Side-chain mutations in a helical minibinder directed at parvalbumin

Parvalbumin is a small calcium-binding protein of the EF-hand family. The site considered here lies mainly toward its C-terminal end, where an acidic loop runs between helices that expose nonpolar side chains.

The target sequence, from a bony vertebrate, is: MSLASILPAEAIGNAIRECQAPESFCHKKFFQLCGLTSKSPQDVKVIFSILDNDGSGFIEEEELKFFLQRFSPNARILTENETKKFLLAADEDNDGKIGAEGFSTNILLLEINFL

The starting design, a minibinder of 94 residues, is: SKAERERRARKILVFARRHINELRRLVTAMEKMEHPSEKIKVLVELLIRRAIRTRRRLQRMIKLHPNNQQFKRLLRQLIKILARLLRARKKMNQ

Backbone model:
């Protein structure tokens, strides 16, 4: 299953356009623009499994820098600073990688931000 | 080495403090919700699991660093926050 089967291509395009400049990537804004925040918790789990290339249950820092390319093959690589900020927000165990629960938590936290 | 362990302990302290502050803010917001969505109910479960993992980590750090009162202080704060999270979950599931 591909990301295009779950997320609208137009939403992906908008999200990529908003973070083309180096250091303009913000994971919370990207999740909103690409439509992840409108998806069920089950769909979020499926999306995580697609991002988790080797099926290890984790996205490691080295893989995370290619995050945008998973949504659009021609997208830029995240800067080191952007990658570390994203990892810091979602690496709940401080082990250099993002698990499924850390990923889901970061997406679901946007519901709280509207309170 | 001992120096490396102290550096890691400081990183864990910073990390735990950040998590505890975030959890406090979130549980405060959740306590005010009248009709929490199914997504919020899933989130509270994830936050409880995070709180439990953080508690275990603080307990290990207290054993390794018994003279560092900051870990003990954070553990006391986290225990209170975890109790609030559990009460919020119970209310949401009524």
């Amino acid at each position: 299953m591909s990301l295009a089967s779950i997320l609208p291509a137009e939403a992906i395009g908008n999200a990529i356009r908003e973070c083309q400049a180096p250091e303009s990537f913000c994971h919370k804004k990207f999740f909103q623009l690409c439509g992840l925040t409108s998806k069920s918790p089950q769909d979020v789990k499926v999306i995580f499994s697609i991002l988790d290339n080797d099926g290890s249950g984790f996205i490691e820092e080295e893989e995370l820098k290619f995050f945008l390319q998973r949504f659009s093959p021609n997208a830029r690589i995240l800067t080191e600073n952007e990658t570390k900020k994203f990892l810091l927000a979602a690496d709940e165990d401080n082990d250099g990688k993002i698990g499924a629960e850390g990923f889901s938590t970061n997406i679901l936290l946007l519901e709280i931000n509207f309170l | 080495s001992k120096a490396e362990r102290e550096r890691r302990a400081r990183k864990i302290l910073v990390f735990a403090r950040r998590h505890i502050n975030e959890l406090r803010r979130l549980v405060t917001a959740m306590e005010k919700m009248e009709h929490p969505s199914e997504k919020i109910k899933v989130l509270v479960e994830l936050l409880i699991r995070r709180a439990i993992r953080t508690r275990r980590r603080l307990q290990r750090m207290i054993k390794l660093h018994p003279n560092n009162q900051q870990f003990k202080r954070l553990l006391r704060q986290l225990i209170k926050i975890l109790a609030r999270l559990l009460r919020a979950r119970k209310k949401m599931n009524q």

On the target, Leu88 and Ala89 lead into the loop of Asp91, Glu92, Asp93 and Asn94. The next helix presents Glu101, Thr105, Leu108, Leu109 and Glu111, with Ile112 and Phe114 just beyond it. The binder faces this surface with its first and second helices. All structures and binding effects described here are computed, not measured. Each variant is compared with the baseline, the best design up to that point.

The mutation I12A, in the binder's first helix, is predicted to be harmless but no help. Neither isoleucine nor alanine makes lasting contact with the target here, so shortening the side chain probably takes little from the interface. The starting design remains the baseline.

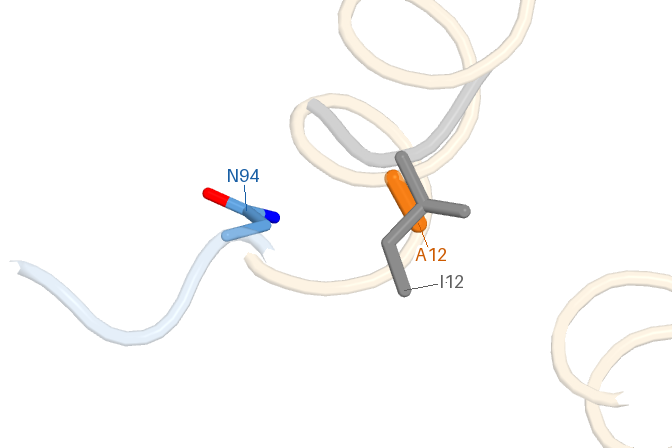
I12A near target Asn94, with the old side chain in gray, the new one in orange and the target's residues in blue. Only one of the repeated predictions is pictured each time, with dashes for its possible hydrogen bonds; the text counts only contacts that most of the models share.

The variant combining A29V and R57M is about level with the baseline by the score. In the first helix, Ala29 only grazes target Leu115, whereas valine rests against Ile112. In the second, Arg57 lies against target Asp93 and hydrogen-bonds to its backbone, whereas methionine finds no regular partner. A gain may offset a loss, or both may be minor. Neither mutation is kept.

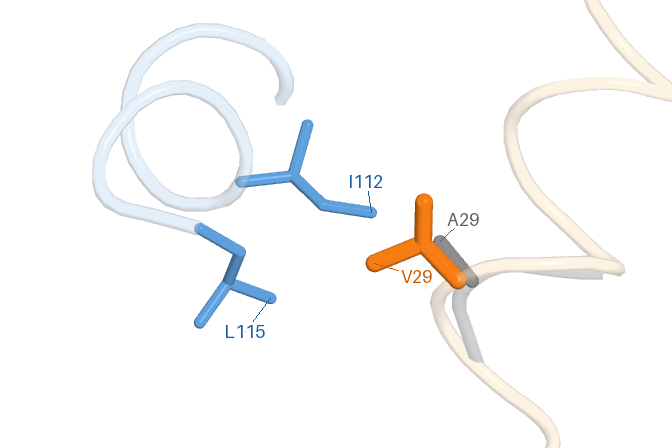
A29V with target Ile112 and Leu115.

R50D, in the second helix, is predicted to weaken binding greatly. Arg50 lies against target Glu92 and forms a salt bridge with it, but with aspartate the binder cannot be placed reliably. A likely reason is that a short, negative side chain now faces an acidic loop. The baseline keeps its arginine.

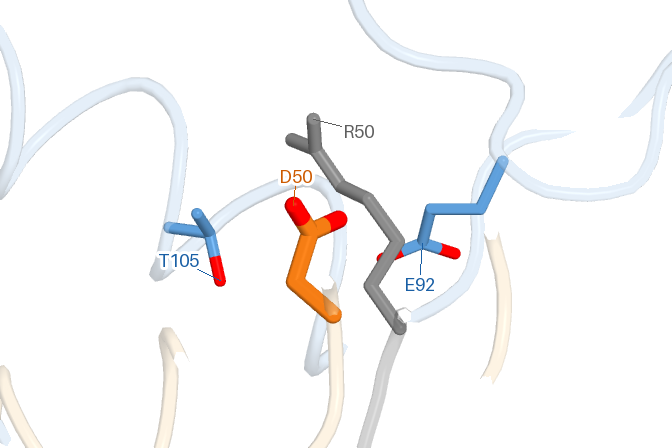
R50D with target Glu92 and Thr105.

The R18F variant is predicted to bind more tightly. Arg18, in the first helix, touches target Leu88 and hydrogen-bonds to its backbone. Phenylalanine gives up that bond but covers both Leu88 and Ala89, a nonpolar patch that plausibly suits an aromatic ring. The binder's His19 also shifts its hydrogen bond from the backbone of target Glu92 to that of Leu88 and meets Ala89, although binder Arg25 comes near the like charge of target Lys28. R18F enters the baseline.

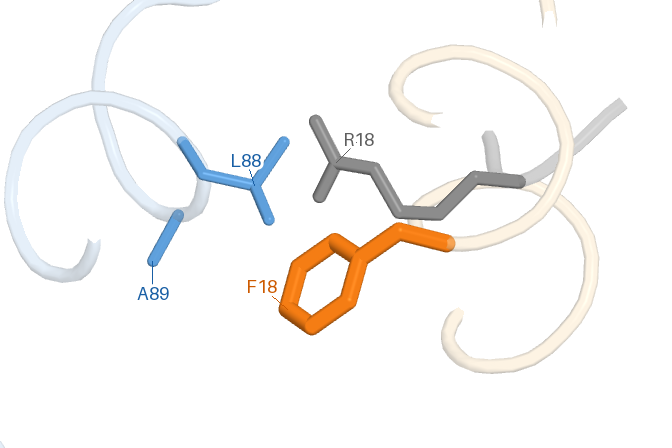
R18F with target Leu88 and Ala89.

At the same position, F18A is far inferior by the score. Alanine loses the ring's contacts with target Leu88 and Ala89, and binder His19 lets go of the same residues and returns toward Glu92. Taken with the arginine result, this suggests that the position needs both reach and a broad nonpolar surface. Phe18 stays.

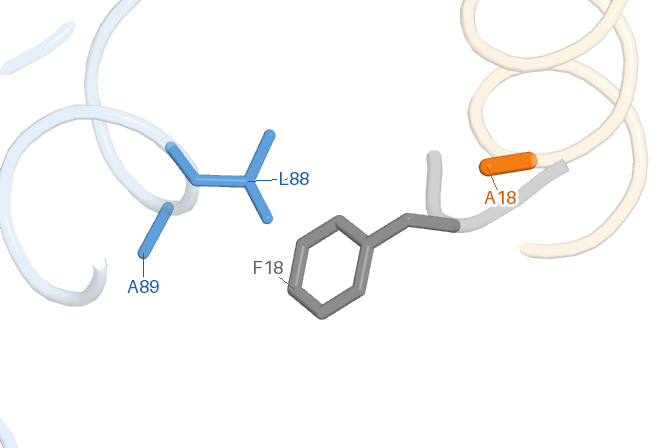
F18A with target Leu88 and Ala89.

R50Q is predicted to be very harmful. In this baseline Arg50 contacts target Thr105 as well as its salt-bridge partner Glu92, and the glutamine variant yields no dependable model of the complex. Since glutamine is neutral, repulsion cannot be the whole explanation at this position. Arginine's positive charge or length appears to matter, and it is retained.

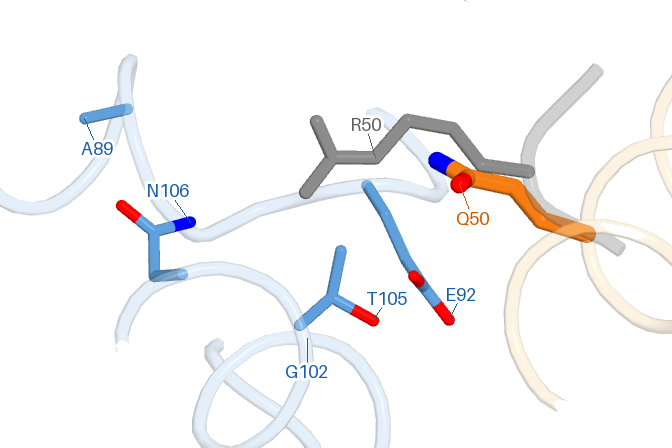
R50Q with target Ala89, Glu92, Gly102, Thr105 and Asn106.

With I40R, in the second helix, the binder is predicted to bind much more weakly. Ile40 sits against target Glu111 and Ile112, while arginine leaves the binding geometry uncertain. Although a glutamate is nearby, a long, charged side chain is probably a poor substitute for compact packing against Ile112. The mutation is set aside.

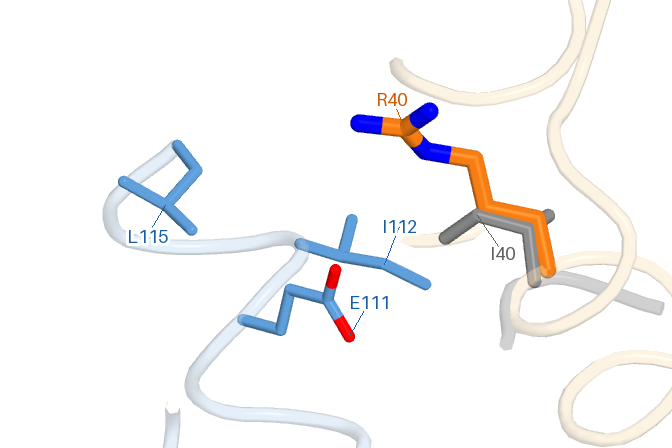
I40R with target Glu111, Ile112 and Leu115.

Together, I12A and M30I, both in the first helix, are predicted to strengthen binding. Position 12 loses only a glancing contact with target Asn94. Ile30 meets target Ile112 as methionine did, and binder Arg57 gains a salt bridge to target Asp93. Because I12A alone makes little difference in the starting design, M30I is the likelier contributor, perhaps because a branched, less flexible side chain costs less to hold in place. Both mutations are carried forward.

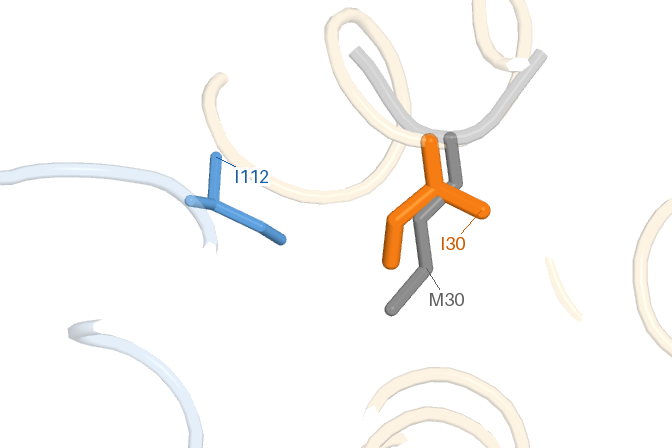
M30I with target Ile112.

The variant with L43V and R50H, both in the second helix, is far inferior by the score. Leu43 spans target Leu108, Leu109 and Ile112, but the shorter valine reaches only Leu108. His50 still touches target Glu92, without arginine's salt bridge or its contact with Thr105. Nearby, binder Lys39 and Val42 lose contact with target Pro41 and Leu108, respectively. Reduced packing and lost charge pairing could each be responsible, and neither mutation is adopted.

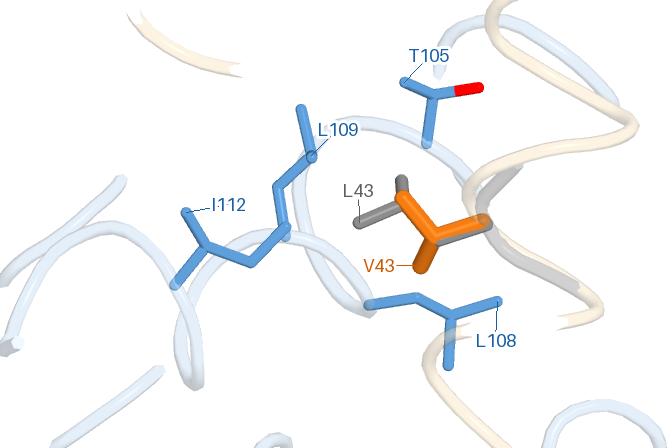
L43V with target Thr105, Leu108, Leu109 and Ile112.

L47S is predicted to weaken binding sharply. Leu47, in the second helix, only brushes target Thr105, and serine has no persistent contact, so the direct loss hardly explains so large an effect. The leucine may instead support the arrangement of the binder's helices. Consistent with this, binder Ile30 parts from target Ile112 and binder Leu46 from target Ser104. The baseline is unchanged.

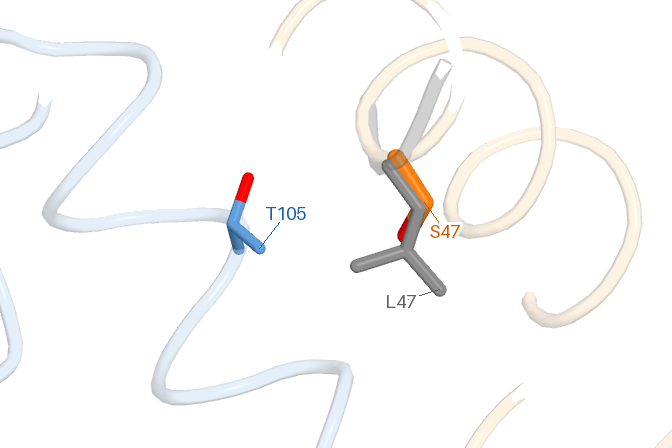
L47S with target Thr105.

R57L is predicted to be helpful. Arg57 at this stage hydrogen-bonds to the backbone of target Glu92 and lies against Asp93 in a salt bridge, whereas leucine merely skims Asn94. These contacts do not account for the gain. Exposed polar interactions can be worth little in competition with water, and a less flexible residue that favors helices may serve better. Leu57 joins the baseline.

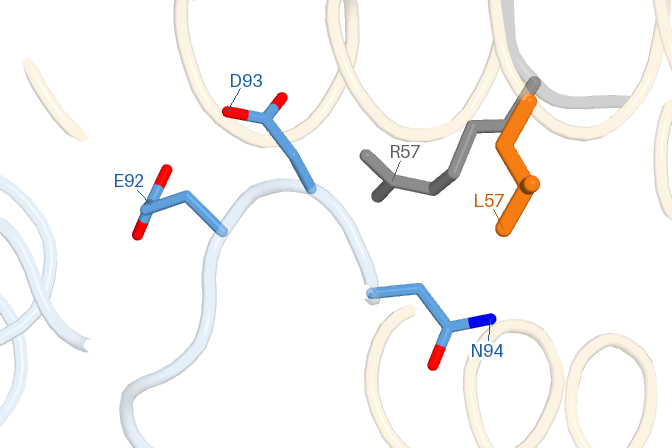
R57L with target Glu92, Asp93 and Asn94.

The K39W variant is predicted to bind far more weakly. The binder's Lys39, in the second helix, hydrogen-bonds to the backbone of target Thr37 and of the target's own Lys39, while running alongside Pro41, Leu108 and Glu111. No trustworthy arrangement emerges with tryptophan. Its bulky ring presumably cannot replace a slender chain with a charged, hydrogen-bonding tip, and lysine is kept.

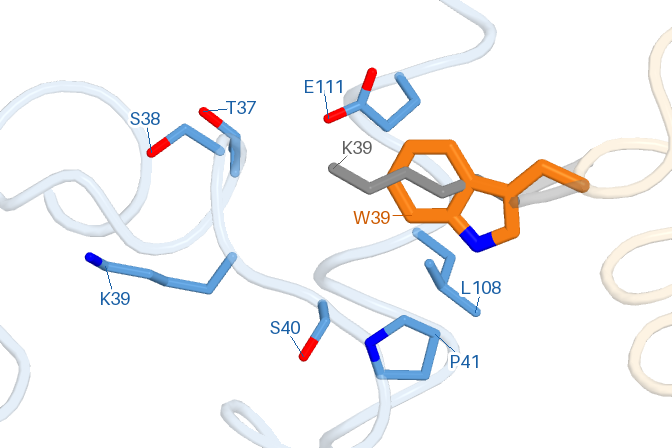
Binder K39W with target Thr37, Ser38, Lys39, Ser40, Pro41, Leu108 and Glu111.

R25Q, in the first helix, is superior by the score. Arg25 has no stable partner in this baseline, while glutamine settles against target Phe114. The new contact may be the reason, though removing a positive charge seen earlier near target Lys28 could also contribute. This variant becomes the baseline.

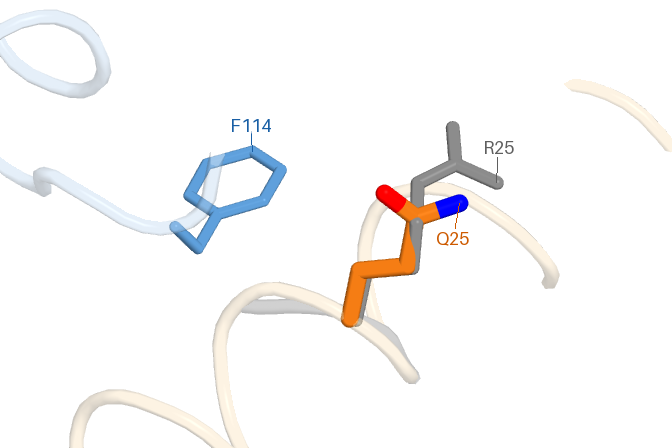
R25Q with target Phe114.

L57K is predicted to be harmful. Leucine now rests against target Asn94, and so does lysine, so the contact changes lie elsewhere. Binder Lys11 loses target Asn94, binder Gln25 loses target Phe114, and binder Arg50 trades a hydrogen bond to the backbone of target Asp91 for a salt bridge with Glu92. Like arginine, lysine seems to suit this position less well than leucine despite the acidic loop nearby. Leu57 remains.

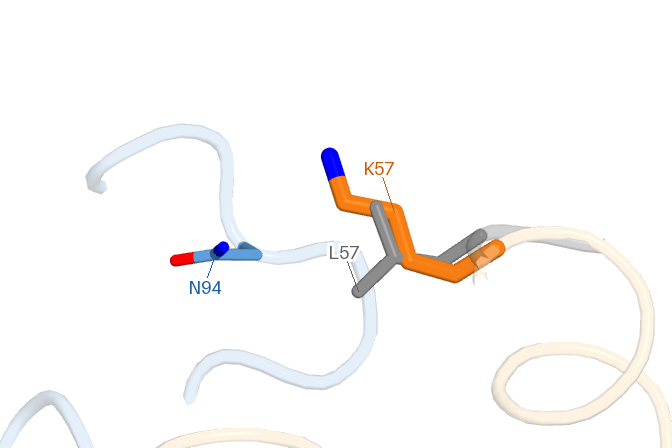
L57K with target Asn94.

R53V, in the second helix, is predicted to weaken binding severely. Arg53 lies along target Glu92 and Asp93 and forms salt bridges with Asp93 and Glu101. With valine, the binder's position on the target is unresolved, probably because a short, uncharged side chain cannot link these acidic groups. The mutation is not retained.

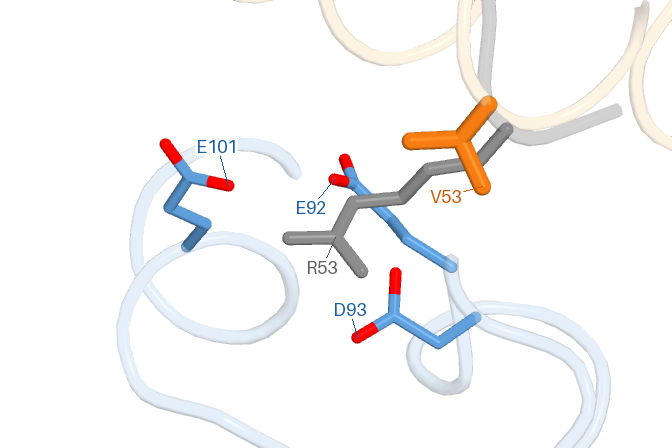
R53V with target Glu92, Asp93 and Glu101.

The combination of H19S and L57M is inferior by the score. In the first helix, serine loses histidine's hydrogen bond to the backbone of target Leu88 and its contact with Ala89. Methionine does not maintain leucine's contact with target Asn94. Binder Phe15 and Leu26 also separate from target Leu88 and Ile112, respectively. The effect cannot be assigned to either mutation alone, and the baseline stands.

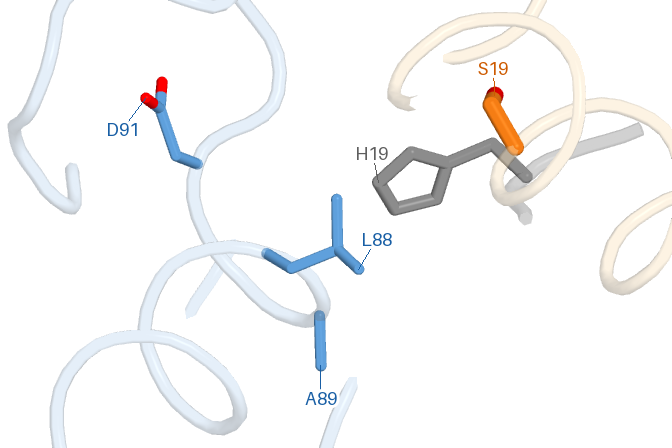
H19S with target Leu88, Ala89 and Asp91.

The best design of the series carries I12A, R18F, R25Q, M30I and R57L. It is far superior to the starting design by the score, and its interface is predicted with confidence.

Its sequence is: SKAERERRARKALVFARFHINELRQLVTAIEKMEHPSEKIKVLVELLIRRAIRTRRLLQRMIKLHPNNQQFKRLLRQLIKILARLLRARKKMNQ

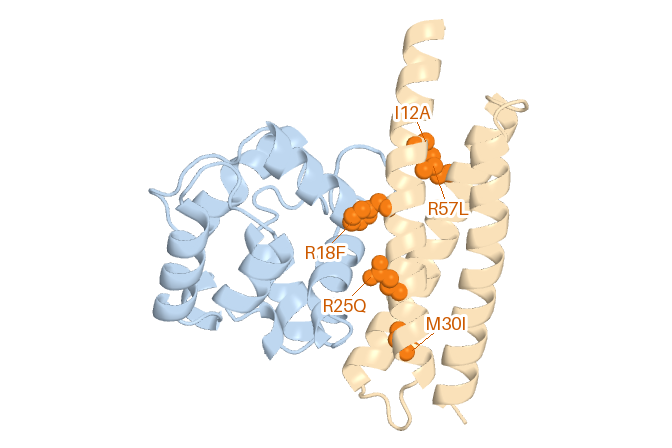
The whole final complex, with the target in pale blue, the binder in pale orange and the side chains that differ from the start as orange spheres.

Against this target, the predictions favor a binder that meets the acidic residues with arginine and the flanking patches with nonpolar side chains. Binder Arg50, which in the best design hydrogen-bonds to the backbone of target Ala89, Asp91 and Glu92, and binder Arg53, which pairs with Asp93 and Glu101, appear to anchor the polar part. On one side, target Leu88 and Ala89 are best served by an aromatic ring at binder position 18, with His19 beside it. On the other, target Leu108, Leu109 and Ile112 are covered by branched aliphatic residues at binder positions 30, 40 and 43, with Leu47 as a probable support and binder Lys39 reaching the target backbone. At the margins, the predictions prefer neutral glutamine at position 25 and leucine at 57 to the positive residues tried there. They disfavor removing the arginine at 50 or 53, small side chains at 18 or 47, arginine at 40 and a bulky ring at 39.